# Side-chain substitutions in a minibinder against an ACT domain-containing protein

The target was an ACT domain-containing protein from Acuticoccus sediminis, and the sequence used may represent just one domain of it. Its binding site combined the edge of a β-sheet with the largely hydrophobic face of a neighbouring helix.

Target sequence: MNIIRFLSQDPTDDVMKVLGCLRRMNFALHDLTVTPGGGGRFRVRLEYEPDGILSADTFVARVATFHGIESVAASVVGSEEATLVAAPACGMAATARGAARGG

Starting minibinder, 88 residues: SARRRIIRLEVGRWDAIDDDLLRAFLDLMMRYDATVSIPARGDDELEPLSRMRVYRSEDGDEIIVRIRDPADDDELETLIAAAERLLA

Predicted starting complex, target first:
């Protein structure tokens, strides 16, 4: 069982984007929790089960690229270890998005 | 210190979780300083005799909102009103 945590200032939009991503990857949702975290931010915790060709790491990396999603951390249920996932650097994102013409 | 109450949305299907439902219950979360929890893998086969139900858990800490199928606008309004009465 995998866990992803993040902070969001607009959890309605952010949670829907994350759930859409989960569904497209055919991953199973097991639990979602949203709690007010103070400072206009909300703590989001999602338990899920990968099921297919794509890995949990791929899902976590994609969520970390979503605009507005902060402080992404990944873990496994029952583990005290967590992996903090940094958002892509602006330079790398700009390089990957250098073709964002028309948009 | 008071513990934060939980609004638990028990859904029978993935598509019962849409933008309108989520926004409405997150608004309640903010107004009542509660947590929203959505266990997508059901509990015990949602009761066959109830399509939608709102009640307080036996220990009093959770407001359970059970939704077997996607709610229309009138049903959502009813669910929100019932949940708010239990939170107030």

All structures and binding outcomes were computed predictions, untested by experiment.

In the starting model, the binder's second strand paired with the sheet edge, with backbone hydrogen bonds from binder V36 to target V34 and from binder I38 to target L32. The binder's first helix lay across target P11, T12, V15 and M16 and reached target V34, P36 and F42.

Each variant was compared with the parent sequence, the best design at that point. Below, target residues are always marked as such, and all others belong to the binder.

## D18H and I38F

Loop residue D18 only grazed target M16, while I38 both paired with and packed against target L32. Together, D18H and I38F were predicted to impair binding. The new residues kept the same partners, so the contacts did not explain the loss.

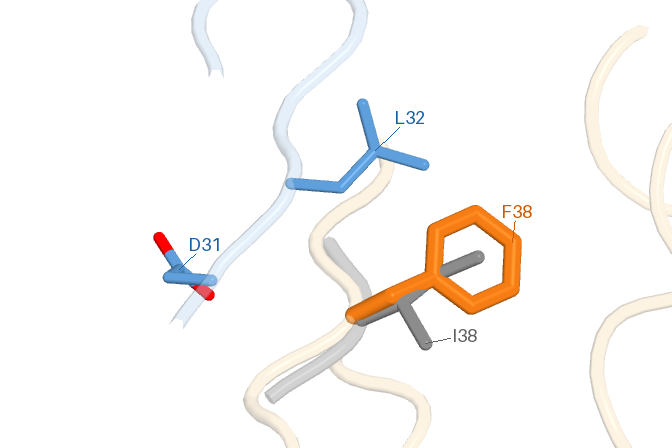
I38F beside target D31 and L32, with the old side chain in gray, the new one in orange and target residues in blue. In every panel, a dashed line is a polar contact in that particular model; a bond that most other predictions lack is treated as absent in the text.

## M29N

M29, on the first helix, rested against target V34, P36 and F42. Replacing it with asparagine was predicted to impair binding. N29 hydrogen-bonded to the backbone of target V34 but packed only against target F42. The new bond probably could not make up for methionine's broader coverage of this hydrophobic patch.

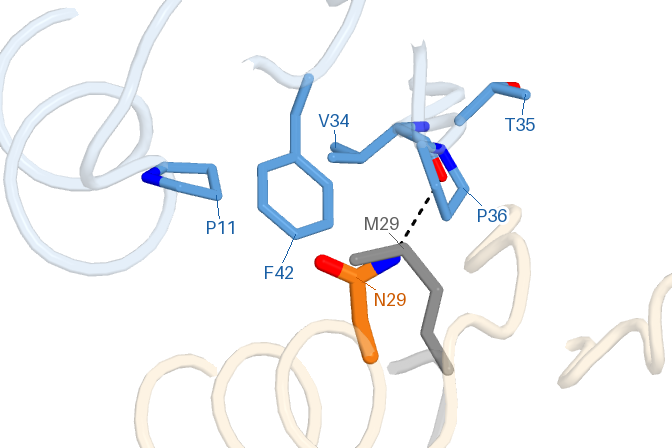
M29N with target P11, V34, T35, P36 and F42.

## D15L and R23Y

This variant replaced D15, a loop residue that brushed target R23, and the binder's own R23, which lay against target T12 from the first helix. The prediction was impaired binding. L15 and Y23 kept those contacts, leaving no evident cause and no way to separate their effects.

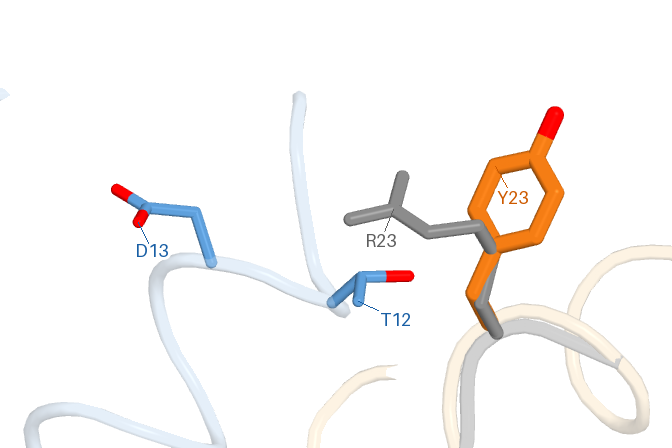
Binder R23Y near target T12 and D13.

## R4W and D18F

Two loop positions became aromatic: R4, which touched target T35 near the like-charged target R43, and D18, on the fringe of target M16. The pair was predicted to impair binding severely.

W4 found no stable partner, and F18 only skimmed target L19 and L29. The first helix gained contacts, including a salt bridge from D19 to target R23, but lost packing on target V15, P11 and P36. Any relief from charge repulsion was apparently outweighed.

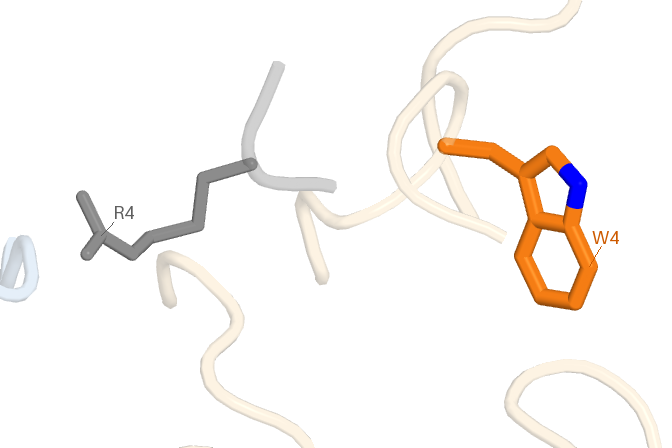
R4W, with the old binder overlaid on the new pose and no target residue near enough to draw.

## A34D

A34, just before the second strand, made glancing contact with target V34 and P36. Aspartate here was predicted to impair binding greatly. D34 remained near the same residues while the helix contacts rearranged, with L26 leaving target P11 and V34. A carboxylate is costly to shield from water and probably suited this nonpolar neighbourhood poorly.

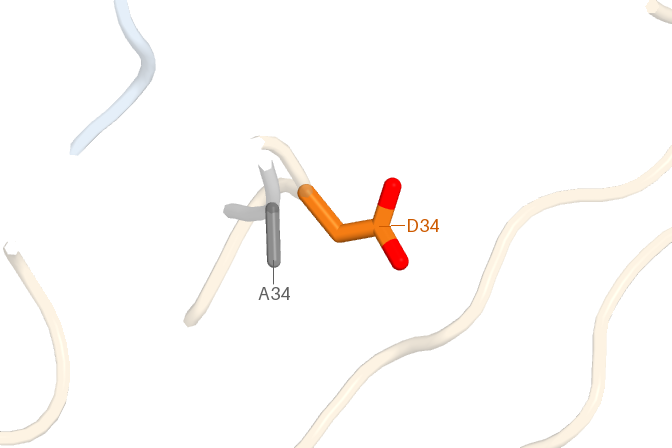
A34D, with no target residue close enough to be shown.

## T35F

Binder T35, on the second strand, hydrogen-bonded to target T35. Its substitution by phenylalanine was predicted to impair binding sharply. The ring packed against the same threonine but could not supply the bond, and packing of R4 on target T35 and L22 on target V15 disappeared. Both added bulk and lost polarity may have mattered.

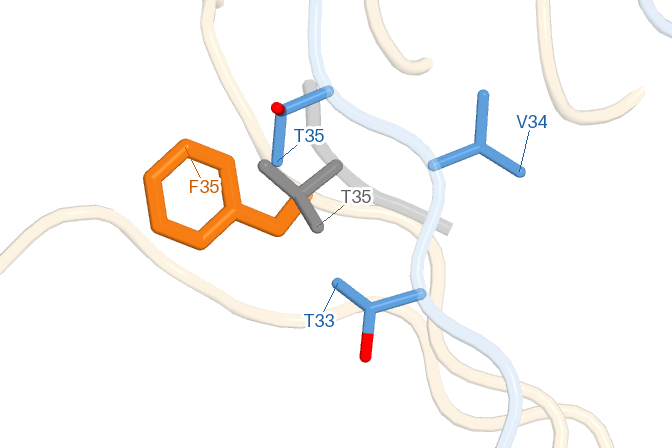
Binder T35F opposite target T33, V34 and T35.

## D19M and T35W

D19, on the first helix, lay against target M16, and T35 held its hydrogen bond to target T35. Changing them to methionine and tryptophan was predicted to impair binding.

The binder shifted. M19 spread across target M16, L19 and R23, and the backbone at D15 and I17 bonded to target R23. W35, like F35, traded its hydrogen bond for packing while R4 lost contact, which may have offset those gains.

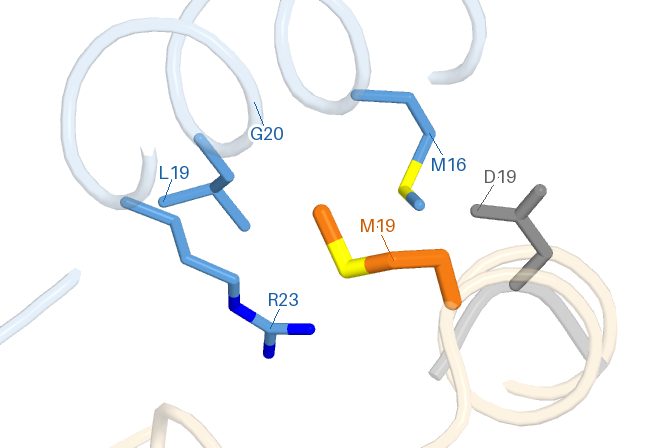
D19M with target M16, L19, G20 and R23, the old binder overlaid on the new pose.

## M30Y

M30, late in the first helix, contacted target F42. With tyrosine in its place, predicted binding was impaired. Y30 reached target P11 as well as target F42, but L26 lost its own contact with that proline. The rigid ring may have displaced useful packing.

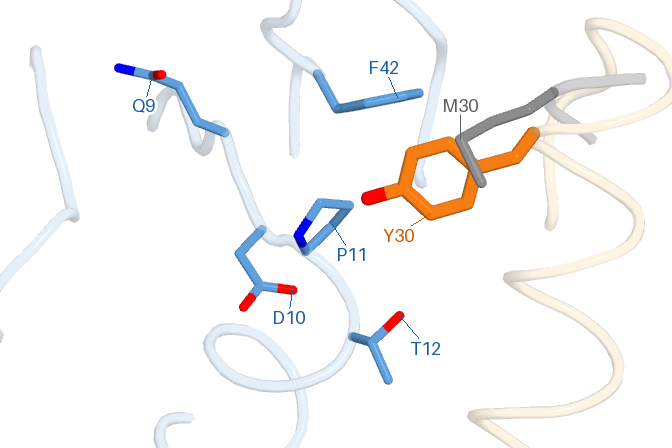
M30Y among target Q9, D10, P11, T12 and F42.

## I17F

Loop residue I17 scarcely reached target M16 and L19. Enlarging it to phenylalanine was predicted to impair binding. F17 did pack against both, while R4 lost contact with target T35. The local contacts offered no clear explanation, and more hydrophobic contact evidently did not guarantee a better prediction.

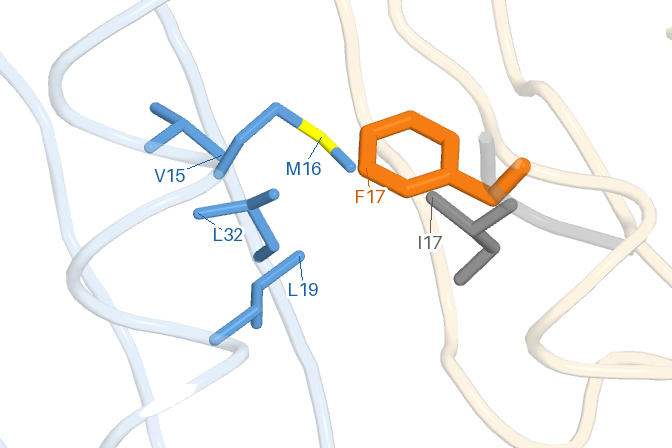
I17F near target V15, M16, L19 and L32.

## R4M and L22F

R4 touched target T35, and L22, on the first helix, nestled among target T12, V15 and M16. Combining R4M with L22F was predicted to impair binding drastically. The binder could no longer be placed reliably. Phenylalanine may have been too large for leucine's space, although the loss of R4 could also have contributed.

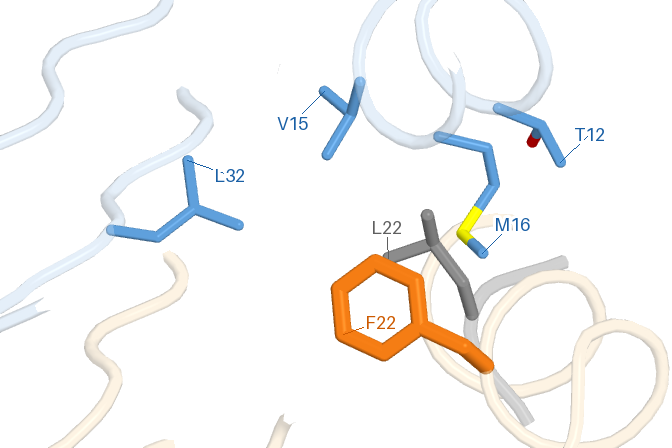
L22F superimposed on the parent's pose, with target T12, V15, M16 and L32.

## L22A

Here L22 alone was changed, shortening the side chain that met target T12, V15 and M16. A large impairment of binding was predicted. A22 reached only target M16, suggesting that leucine filled an important space between the binder and target helices.

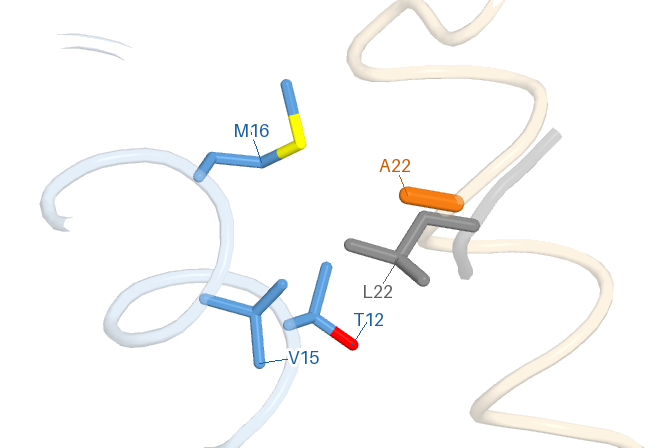
L22A facing target T12, V15 and M16.

## I38S

I38 engaged target L32 through both backbone and side chain. Serine at this position was predicted to impair binding severely, and no dependable bound arrangement emerged. Serine can form the same backbone bonds, so the likely losses were isoleucine's hydrophobic packing and its strong preference for β-strands.

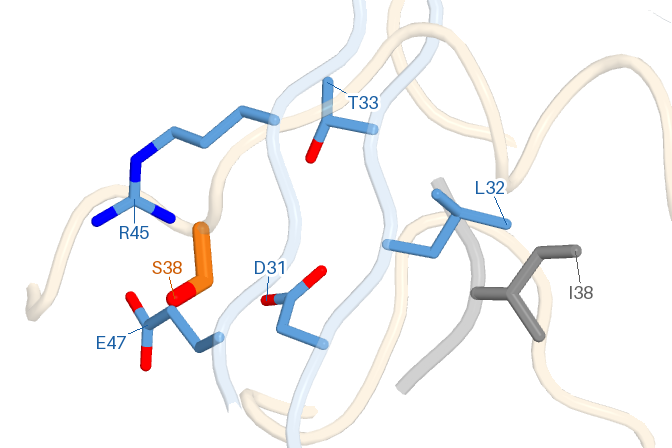
I38S superimposed on the parent's pose, with target D31, L32, T33, R45 and E47.

## I38H

The same isoleucine, the partner of target L32, was next replaced by histidine. This was predicted to impair binding greatly, again leaving the binder's placement uncertain. With both a small and a larger polar residue faring badly, size alone seemed insufficient. The earlier F38 variant had at least stayed docked, consistent with a need for hydrophobicity.

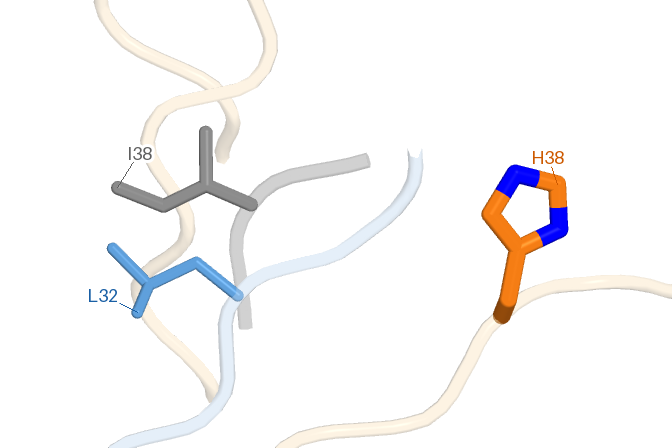
I38H superimposed on the parent's pose beside target L32.

## W14P

W14, in the loop before the first helix, leaned on target L22, R23 and L29. Proline there was predicted to improve binding, and W14P entered the parent sequence.

P14 only brushed target L29, and A40 lost its packing on that residue, so these contacts did not account for the gain. Proline restricts the backbone and may have favored a loop shape that let the binder settle better.

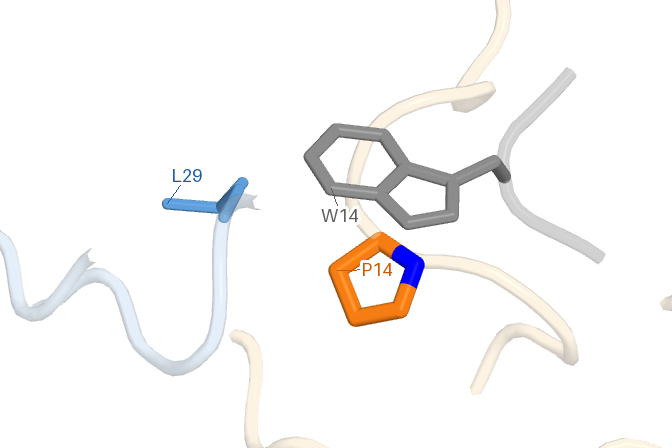
W14P near target L29, with the old binder overlaid on the new pose.

## I17E and A40H

In the new parent sequence, I17 lightly touched target R23, while A40, just beyond the second strand, packed against target H30 and shared a backbone hydrogen bond with it. I17E with A40H was predicted to impair binding heavily. No reliable complex remained to inspect. Crowding at the strand's end or the added loop charge could have been responsible.

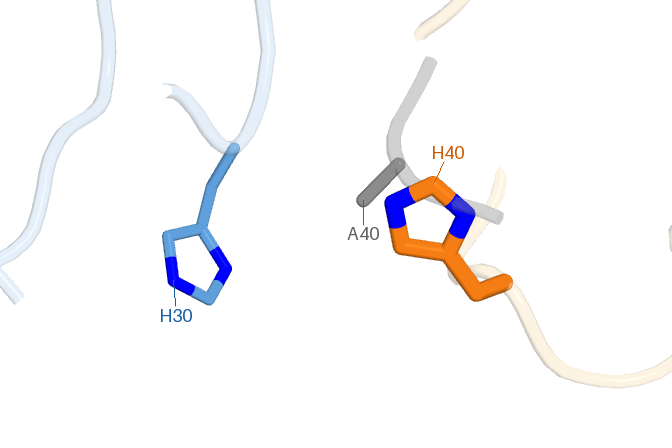
A40H superimposed on the parent's pose beside target H30.

## D15S and M30Q

D15 skirted target R23 and L29, and M30 now packed against target P11 and F42. The combination of D15S and M30Q was predicted to improve binding, and both were carried forward.

Q30 preserved methionine's packing and added a hydrogen bond to target T12, while S15 stayed peripheral. Packing also appeared between D33 and target P36, and between T35 and target T35. Glutamine's flexible stem and polar tip plausibly suited this mixed surface, but neither substitution was tested alone.

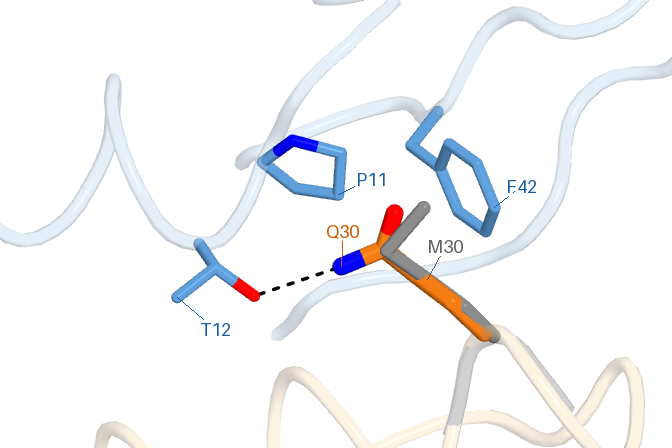
M30Q with target P11, T12 and F42.

## T35I and A40I

By now T35 packed against target T35, while A40 touched target H30 and made a backbone hydrogen bond to target D31. Isoleucine at both positions was predicted to impair binding strongly.

I35 kept its partner, and I40 packed on target L29 and H30, pairing with the latter's backbone. Elsewhere, P14 lost target L29, D27 lost a hydrogen bond to target T12, and Q30 lost target P11. Extra bulk at the strand's ends may have disturbed the seating of the helix.

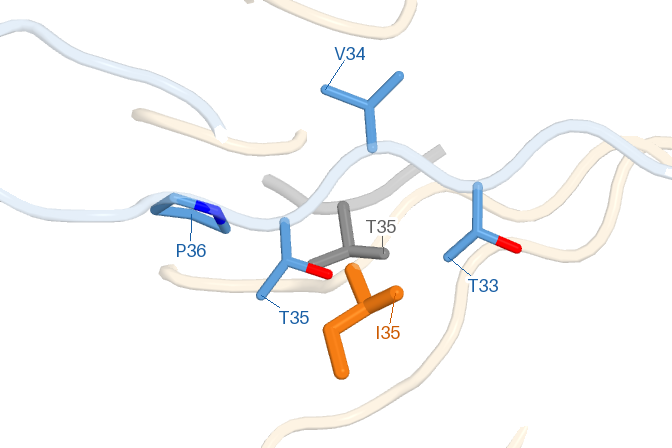
Binder T35I opposite target T33, V34, T35 and P36.

## V36L and P39D

Both substitutions lay on the second strand, where V36 paired with target V34 and P39 made marginal contact with target H30 and D31. Binding was predicted to improve, so both joined the parent sequence.

L36 and D39 kept the same contacts. Elsewhere, L22 gained target L19, A40 gained target L29 and R41 gained target H30, while P14, D33 and T35 lost packing. Proline fits regular strands poorly, so its removal may have helped this end settle, though leucine's share could not be separated.

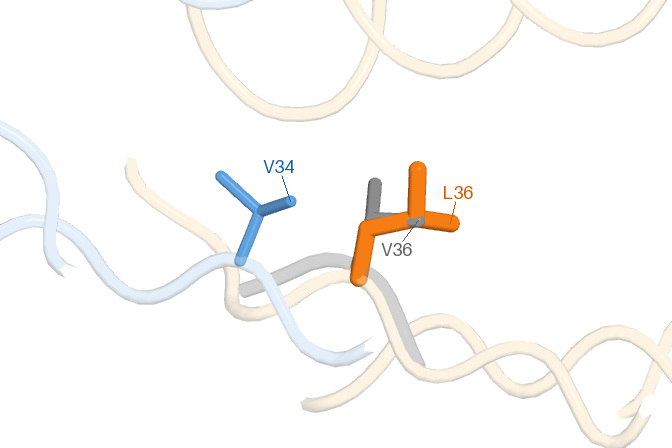
V36L beside target V34.

## D33Q

D33, in the loop between the first helix and second strand, just reached target P36. Glutamine left predicted binding essentially unchanged, and the parent sequence was retained. Q33 only grazed target P36 and F42, probably too lightly to matter.

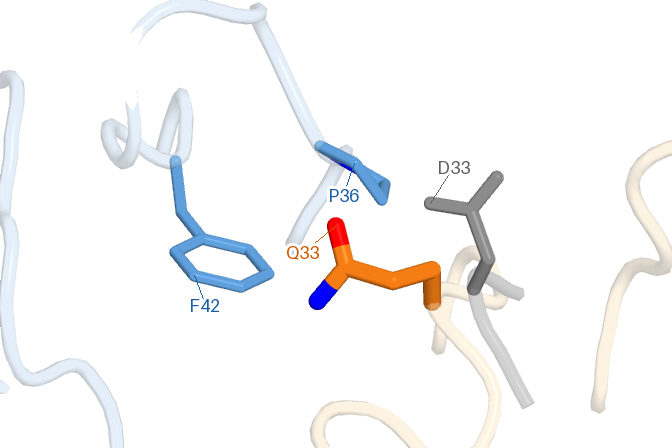
D33Q near target P36 and F42.

## The final design and the target's preferences

The best design carried W14P, D15S, M30Q, V36L and P39D, which together were predicted to improve binding greatly over the start. Its interface was modelled with confidence.

Final sequence: SARRRIIRLEVGRPSAIDDDLLRAFLDLMQRYDATLSIDARGDDELEPLSRMRVYRSEDGDEIIVRIRDPADDDELETLIAAAERLLA

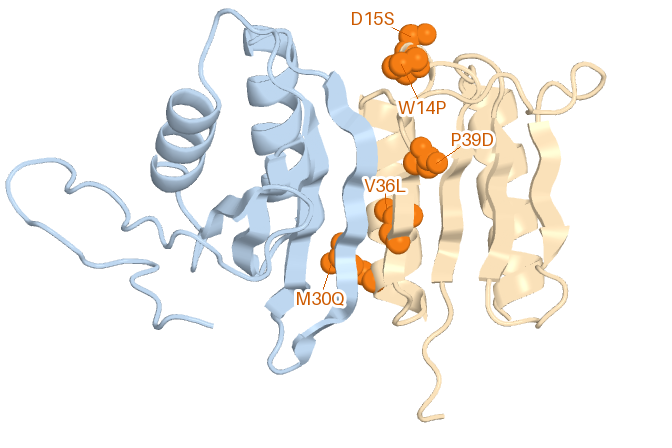
The final complex, with the target in pale blue, the binder in pale orange and side chains that differ from the start as orange spheres.

The predictions favored a binder that extended the target's sheet and covered the adjacent hydrophobic surface with a helix. L36, I38 and A40 paired with the backbones of target V34, L32 and H30, respectively. Position 38 did best with a branched aliphatic side chain, and the favored designs kept small residues at A34, T35 and A40.

On the helix, the models favored medium-sized hydrophobic residues: L22 against target M16 and L19, L26 against target T12, V15 and V34, and M29 against target V34, P36 and F42. Polar residues suited the rim, where D19 formed a salt bridge with target R23, Q30 bonded to target T12 and R4 bonded to the backbone of target P36. In the loop, position 14 favored proline over tryptophan.

The predictions argued against polar replacements at 29 and 38, shrinking L22, a negative charge at 34, and aromatic rings at 17, 30 or 35. They favored preserving the fit of both helix and strand over enlarging a side chain simply to touch more of the target.